# A nanobody against a GRAM domain-containing protein

A tryptophan, with the largest ring system a side chain can offer, sits on a strand of our target, a GRAM domain-containing protein from Bacteroidota. Around it lies the site our nanobody faces.

Here is the target: MSANIREKLEAEKIVKDEPAMWVDSASVMQNGRLILTSKHLVFMLNDAQNAAITIDLDTINAISNETVLVDSNIMSVTYLQYDNVKFSVLNYEDWEKAIEGQRIQPHI

And here is the starting nanobody: QVQLQESGGGLVQPGGSLRLSCAASGTLEDIPNVGWYRQAPGKERELVASIFVSGSTNYAESVEGRFTISRDNVKNTLYLQMNSLKPEDTAMYYCRDPGSNSWGQGTQVTVSS

Predicted structure:
Amino acid sequence: MSANIREKLEAEKIVKDEPAMWVDSASVMQNGRLILTSKHLVFMLNDAQNAAITIDLDTINAISNETVLVDSNIMSVTYLQYDNVKFSVLNYEDWEKAIEGQRIQPHI
Amino acid sequence: QVQLQESGGGLVQPGGSLRLSCAASGTLEDIPNVGWYRQAPGKERELVASIFVSGSTNYAESVEGRFTISRDNVKNTLYLQMNSLKPEDTAMYYCRDPGSNSWGQGTQVTVSS
């Protein structure tokens, strides 16, 4: 067993860690947490020790709000050019800003 | 660290069937989301099927009704049953754990018209 994924994420400094749901293609949702670090966007199922997905921020092509439903907060992430995943999050705009802030990481 | 190894590919006629296997070196049940991906020459990689530890499955539209993903936690193996194969299914097939970004080496499926 490799080291706990949370330990790896703590070394990268966690920027955001909130409840979220993975949205499957048939509107089936998997409860968990969405975690953003300086390098990765990670989804953890509740009670899991391993990530369900780990996305390198440098590979993200697009982030958008799926607006199929009124007041939707379904964040769609396209990465590695063709891969896509969707998360139901508490606030899409907060997540978009947080992720873009880490991807653009300014010289300050 | 779980390692993944695919097998079961081969040459098959249109309308035929194949069963792909993905053996995990660790505990497959500890991988929350695992699936099969494929890539044909000159084309982008695509998801074929995935299965969550909960048993929830997802299929690409192009294979729905023809392919079935399953886990065997006793044998520690992920399967892809492929029926009614078409030339368009010709590709290298990969087993993947998106949580650790682990890939297998791939197994070739060729459907010869």

Every structure is modelled, and every verdict on binding is a prediction from a computed interface score, not a measurement. Residues are numbered sequentially along each chain, without an antibody numbering scheme.

At the outset, CDR1 lies against the target's L45 and N50 to A52, CDR2 meets that tryptophan, W22, and CDR3 runs along A52 to T54. We compare each variant with the baseline, the best design so far.

## S100W

We begin in CDR3, where S100W is inferior by the score. The serine has no steady target contact. Tryptophan reaches the target's I5, but the binder's neighbouring N101 loses its hydrogen bond to the backbone of target T54, perhaps a poor exchange.

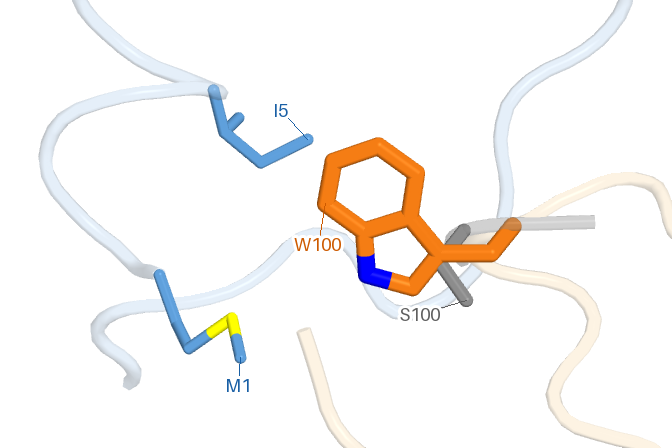
S100W near target M1 and I5, with the old side chain gray, the new one orange and target residues blue. In every panel, a dashed line is a polar contact in that particular model; some don't hold up in repeat predictions, and the text doesn't count them.

## D30I

D30I, in CDR1, gives a predicted loss. The aspartate's backbone hydrogen-bonds to target N50, while the isoleucine variant cannot be placed reliably. Isoleucine has the same backbone groups, so the cause may be loop shape or lost polarity.

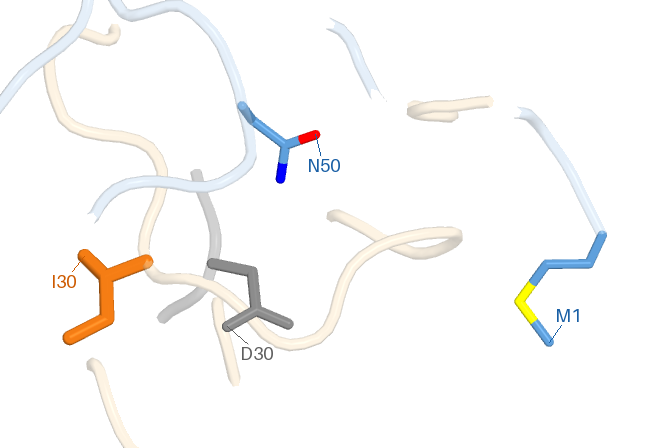
D30I beside target M1 and N50.

## N58Y

In CDR2, N58Y is far inferior by the score. Asparagine hydrogen-bonds to target S25; with tyrosine, the binding arrangement becomes uncertain. The ring may be too bulky for this polar spot.

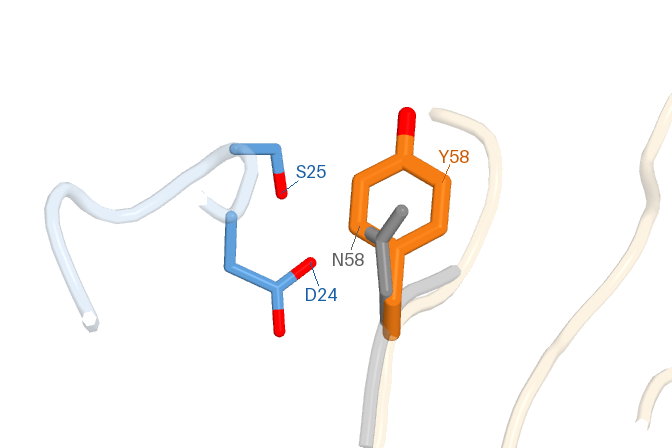
N58Y overlaid on the baseline pose, near target D24 and S25.

## P32Y

P32Y brings a predicted loss. This CDR1 proline nestles against target L45, N50, A51 and A52, and tyrosine leaves no dependable model. Proline is compact and restrains the backbone, and either property could matter.

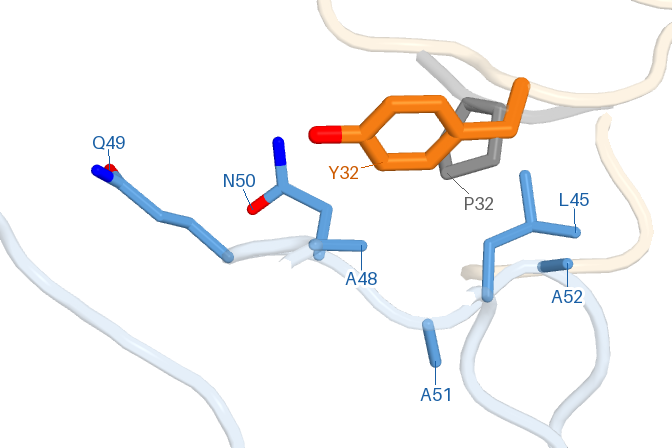
P32Y beside target L45 and A48 to A52.

## R96W

With R96W we see a large predicted loss. The CDR3 arginine forms a salt bridge with target D83, which neutral tryptophan cannot reproduce, and the variant finds no settled position. That charge pair probably helps anchor the nanobody.

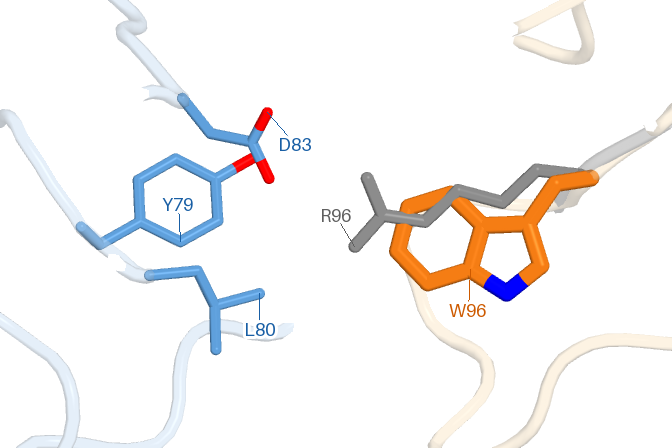
R96W overlaid on the baseline pose, near target Y79, L80 and D83.

## P98F

P98F, also in CDR3, is superior by the score. Both residues rest against target I53 and share a backbone hydrogen bond with target T54. Elsewhere, the binder's framework Y37 gains a hydrogen bond to target D83, while its E44 leaves target Y82. Phenylalanine may cover the hydrophobic isoleucine more fully, though the contacts don't establish that. P98F enters the baseline.

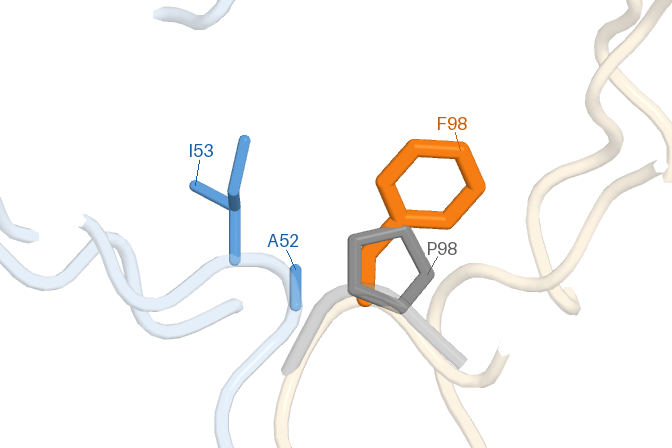
P98F beside target A52 and I53.

## P32I

Back in CDR1, P32I produces a large predicted loss. Proline's fit against target L45 and N50 to A52 gives way to an unreliable model. Hydrophobicity alone seems insufficient here.

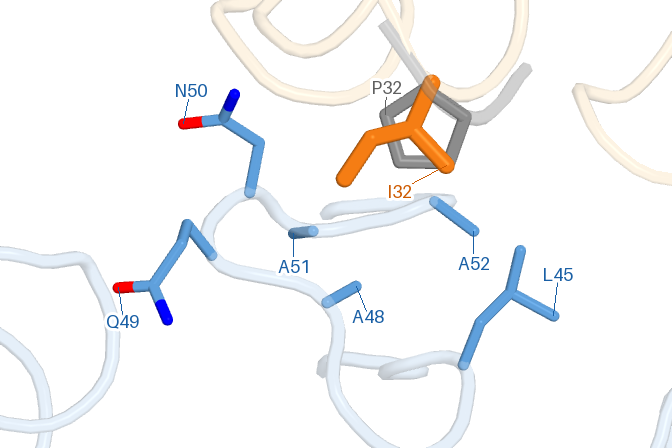
P32I overlaid on the baseline pose, near target L45 and A48 to A52.

## F52Y and N101D

Together, F52Y and N101D are far inferior by the score. In the baseline, CDR2's F52 lies against target W22, Q30 and L45, and CDR3's N101 hydrogen-bonds to the backbone of target T54. The variant has no clear docking position. One mutation adds a hydroxyl at a largely nonpolar patch and the other removes a side-chain hydrogen-bond donor; either could be responsible.

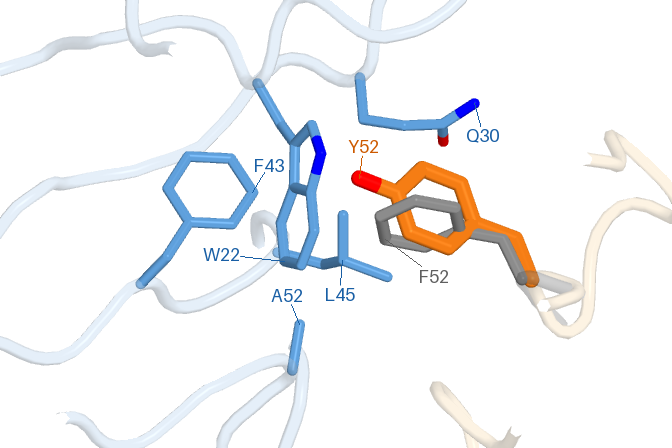
F52Y overlaid on the baseline pose, near target W22, Q30, F43, L45 and A52.

## S56I

The verdict on S56I is a large predicted loss. This CDR2 serine only grazes target V28 and Q30, yet isoleucine leaves the whole arrangement in doubt. Such light contacts don't explain the drop.

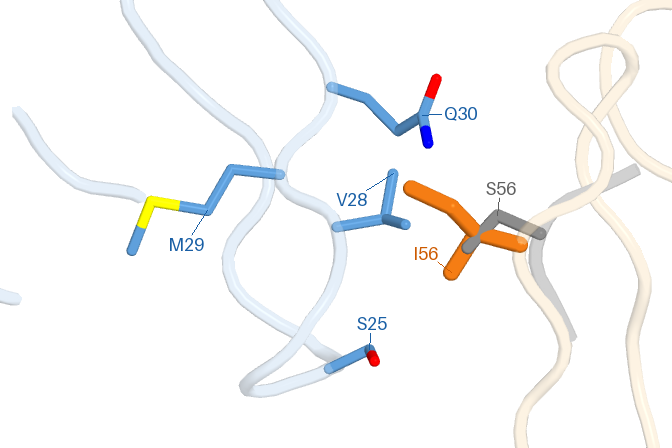
S56I overlaid on the baseline pose, near target S25, V28, M29 and Q30.

## P32L

P32L is far inferior by the score. Leucine yields no trustworthy replacement for proline's contacts with target L45 and N50 to A52. Aromatic and aliphatic substitutes alike fall short, suggesting that CDR1 needs proline's size or rigidity.

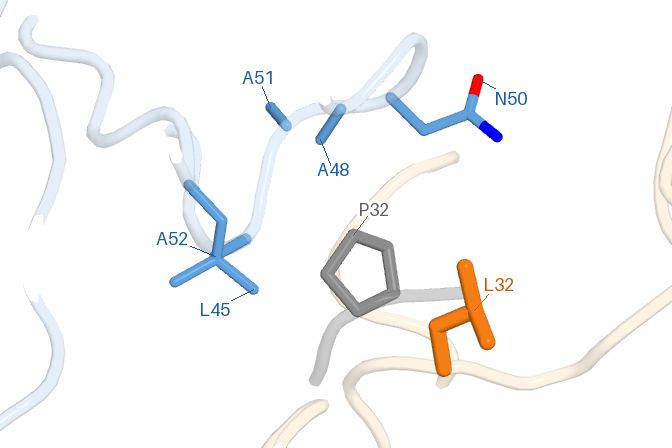
P32L overlaid on the baseline pose, near target L45, A48 and N50 to A52.

## G99S and N101R

Combining G99S with N101R in CDR3 gives a large predicted loss. Both original residues hydrogen-bond to target T54, glycine through its own backbone, and the variant cannot be docked with confidence. Both replacements are larger and might crowd the strand, but we cannot separate their effects.

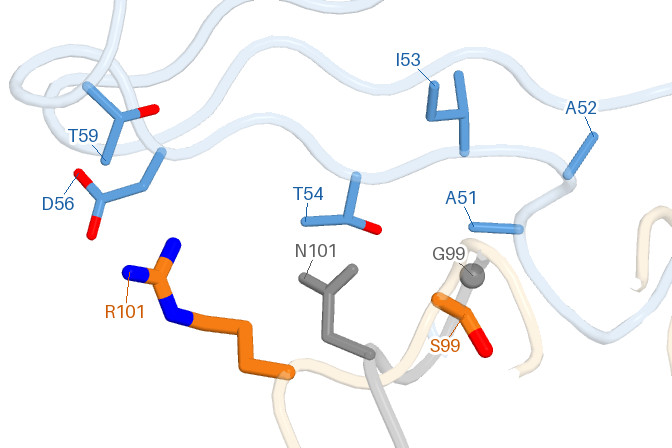
G99S and N101R overlaid on the baseline pose, near target A51 to T54, D56 and T59.

## G99I

On its own, G99I is far inferior by the score. Glycine's backbone bond to target T54 is replaced by an unresolved interface. Lacking a side chain, glycine can approach closely and bend in ways isoleucine cannot, which may be what this CDR3 position requires.

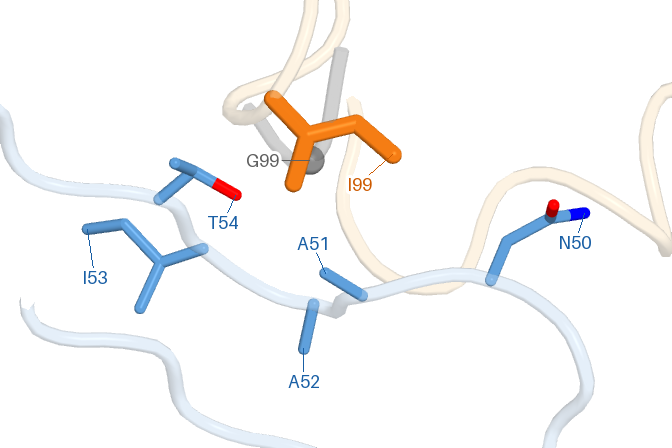
G99I overlaid on the baseline pose, near target N50 to T54.

## N58Y with F98 present

On the current baseline, N58Y again means a large predicted loss. The CDR2 asparagine now leans on target D24, and tyrosine once more prevents a convincing placement. A small polar residue seems better suited on both backgrounds.

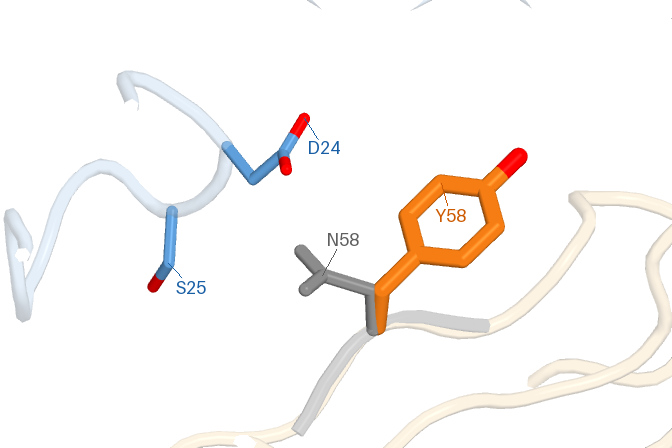
N58Y overlaid on the P98F design's pose, near target D24 and S25.

## D30T and F52N

The pair D30T and F52N ranks as far inferior by the score. CDR1's D30 makes its backbone bond to target N50, and CDR2's F52 covers target W22, Q30 and L45; the variant's contacts are uncertain. Losing the aromatic surface is a plausible cause, but the threonine may contribute too.

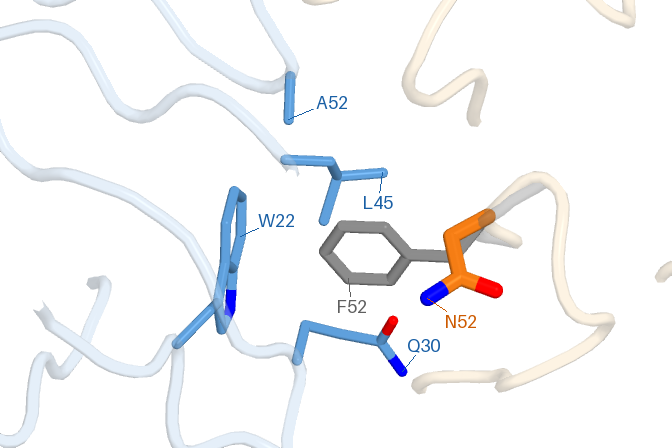
F52N overlaid on the baseline pose, near target W22, Q30, L45 and A52.

## F98I and G99V

F98I with G99V results in a large predicted loss. In CDR3, phenylalanine sits on target I53 and both original backbones bond to target T54. No reliable arrangement emerges afterwards. Branching at position 99 could be the trouble, as with G99I, although the lost ring may also count.

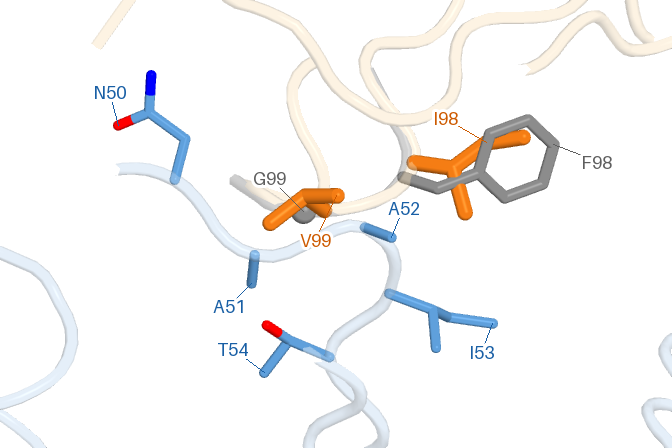
F98I and G99V overlaid on the baseline pose, near target N50 to T54.

## N33L

In CDR1, N33L gives a predicted gain. Asparagine touches target A52; leucine keeps that contact and adds I53. The swap is similar in size and plausibly suits these nonpolar partners. Elsewhere, the binder's E44 returns to target Y82, its R45 forms a salt bridge with target D83, and its N58 meets target W22. We carry N33L forward alongside P98F.

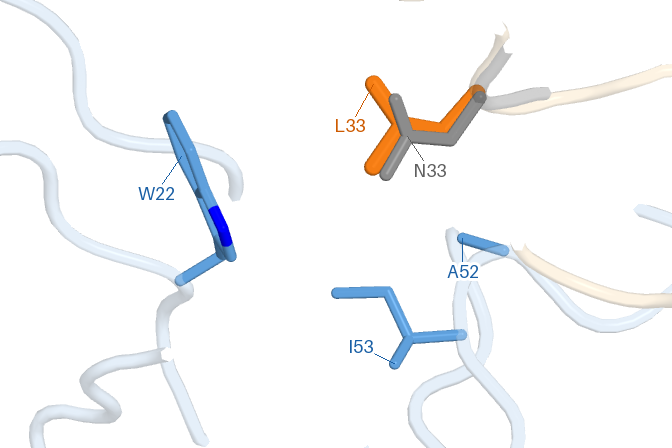
N33L beside target W22, A52 and I53.

## S56I and T57I

S56I together with T57I, both in CDR2, is superior by the score. Position 56 trades the hydrogen bond it makes to target Q30 in this baseline for packing against V28 and Q30. Position 57 only brushes target D24 and V28, before and after. The binder's F52 also reaches target F43, while its R45 loses the salt bridge.

Added nonpolar contact may explain the gain. But remember that S56I alone gives a large predicted loss on the baseline without N33L, so context matters, and neither mutation earns separate credit. Both join the baseline.

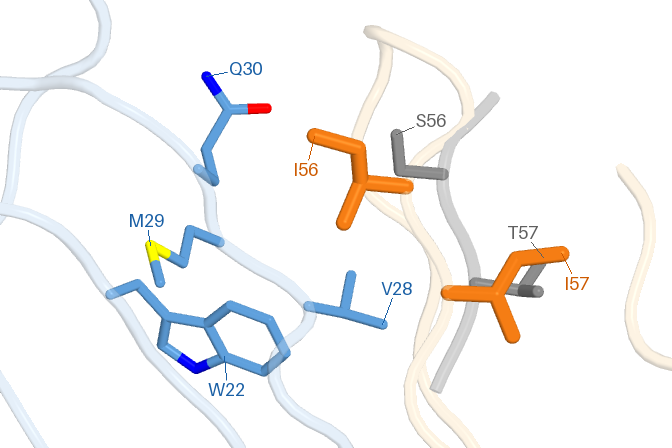
S56I and T57I beside target W22, V28, M29 and Q30.

## F52W and R96H

F52W plus R96H leads to a large predicted loss. CDR2's F52 fits among target W22, Q30, F43 and L45, and CDR3's R96 pairs with target D83; the variant has no credible docking. Tryptophan may overfill its space, or the shorter, mostly neutral histidine may fail to hold the aspartate.

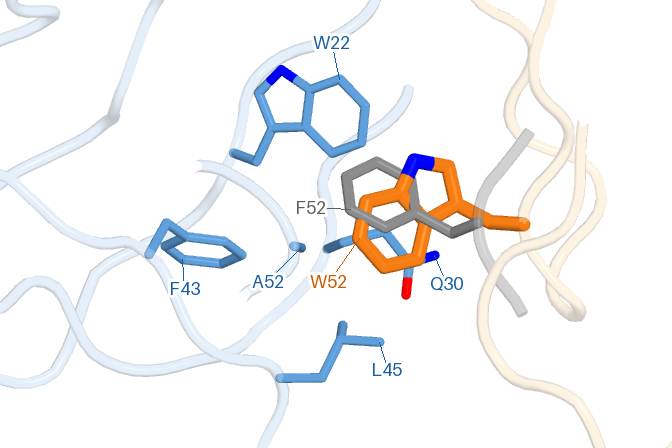
F52W beside target W22, Q30, F43, L45 and A52.

## What this target wants

The best design carries N33L, S56I, T57I and P98F. It is far superior to the start by the score, and its modelled interface is confident.

Here is its sequence: QVQLQESGGGLVQPGGSLRLSCAASGTLEDIPLVGWYRQAPGKERELVASIFVSGIINYAESVEGRFTISRDNVKNTLYLQMNSLKPEDTAMYYCRDFGSNSWGQGTQVTVSS

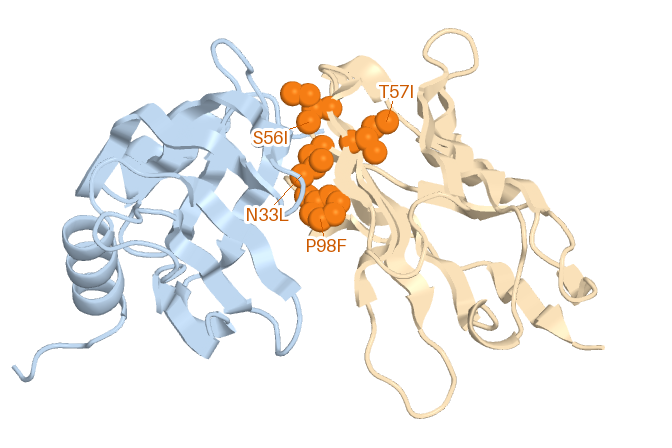
The final complex, with the target pale blue, the binder pale orange and side chains that differ from the start as orange spheres.

The predictions favor hydrophobic side chains around target A52 and I53, supplied by the binder's L33 and F98. They also favor keeping CDR3 close to that strand, with F98, G99 and N101 hydrogen-bonding to target T54. In CDR1, they prefer proline at 32 and aspartate over isoleucine at 30.

Around target W22, the best model uses the binder's F52, though its replacements are tested only in pairs, and the small, polar N58. Binder isoleucines at 56 and 57, beside target V28, are favored together with L33 present. Target D83 appears to want a positive partner, R96, supported by a hydrogen bond from the binder's Y37.

The predictions argue against replacing the binder's P32, putting a branched side chain at its position 99, adding large rings at 58 or 100, or giving up the charge at 96.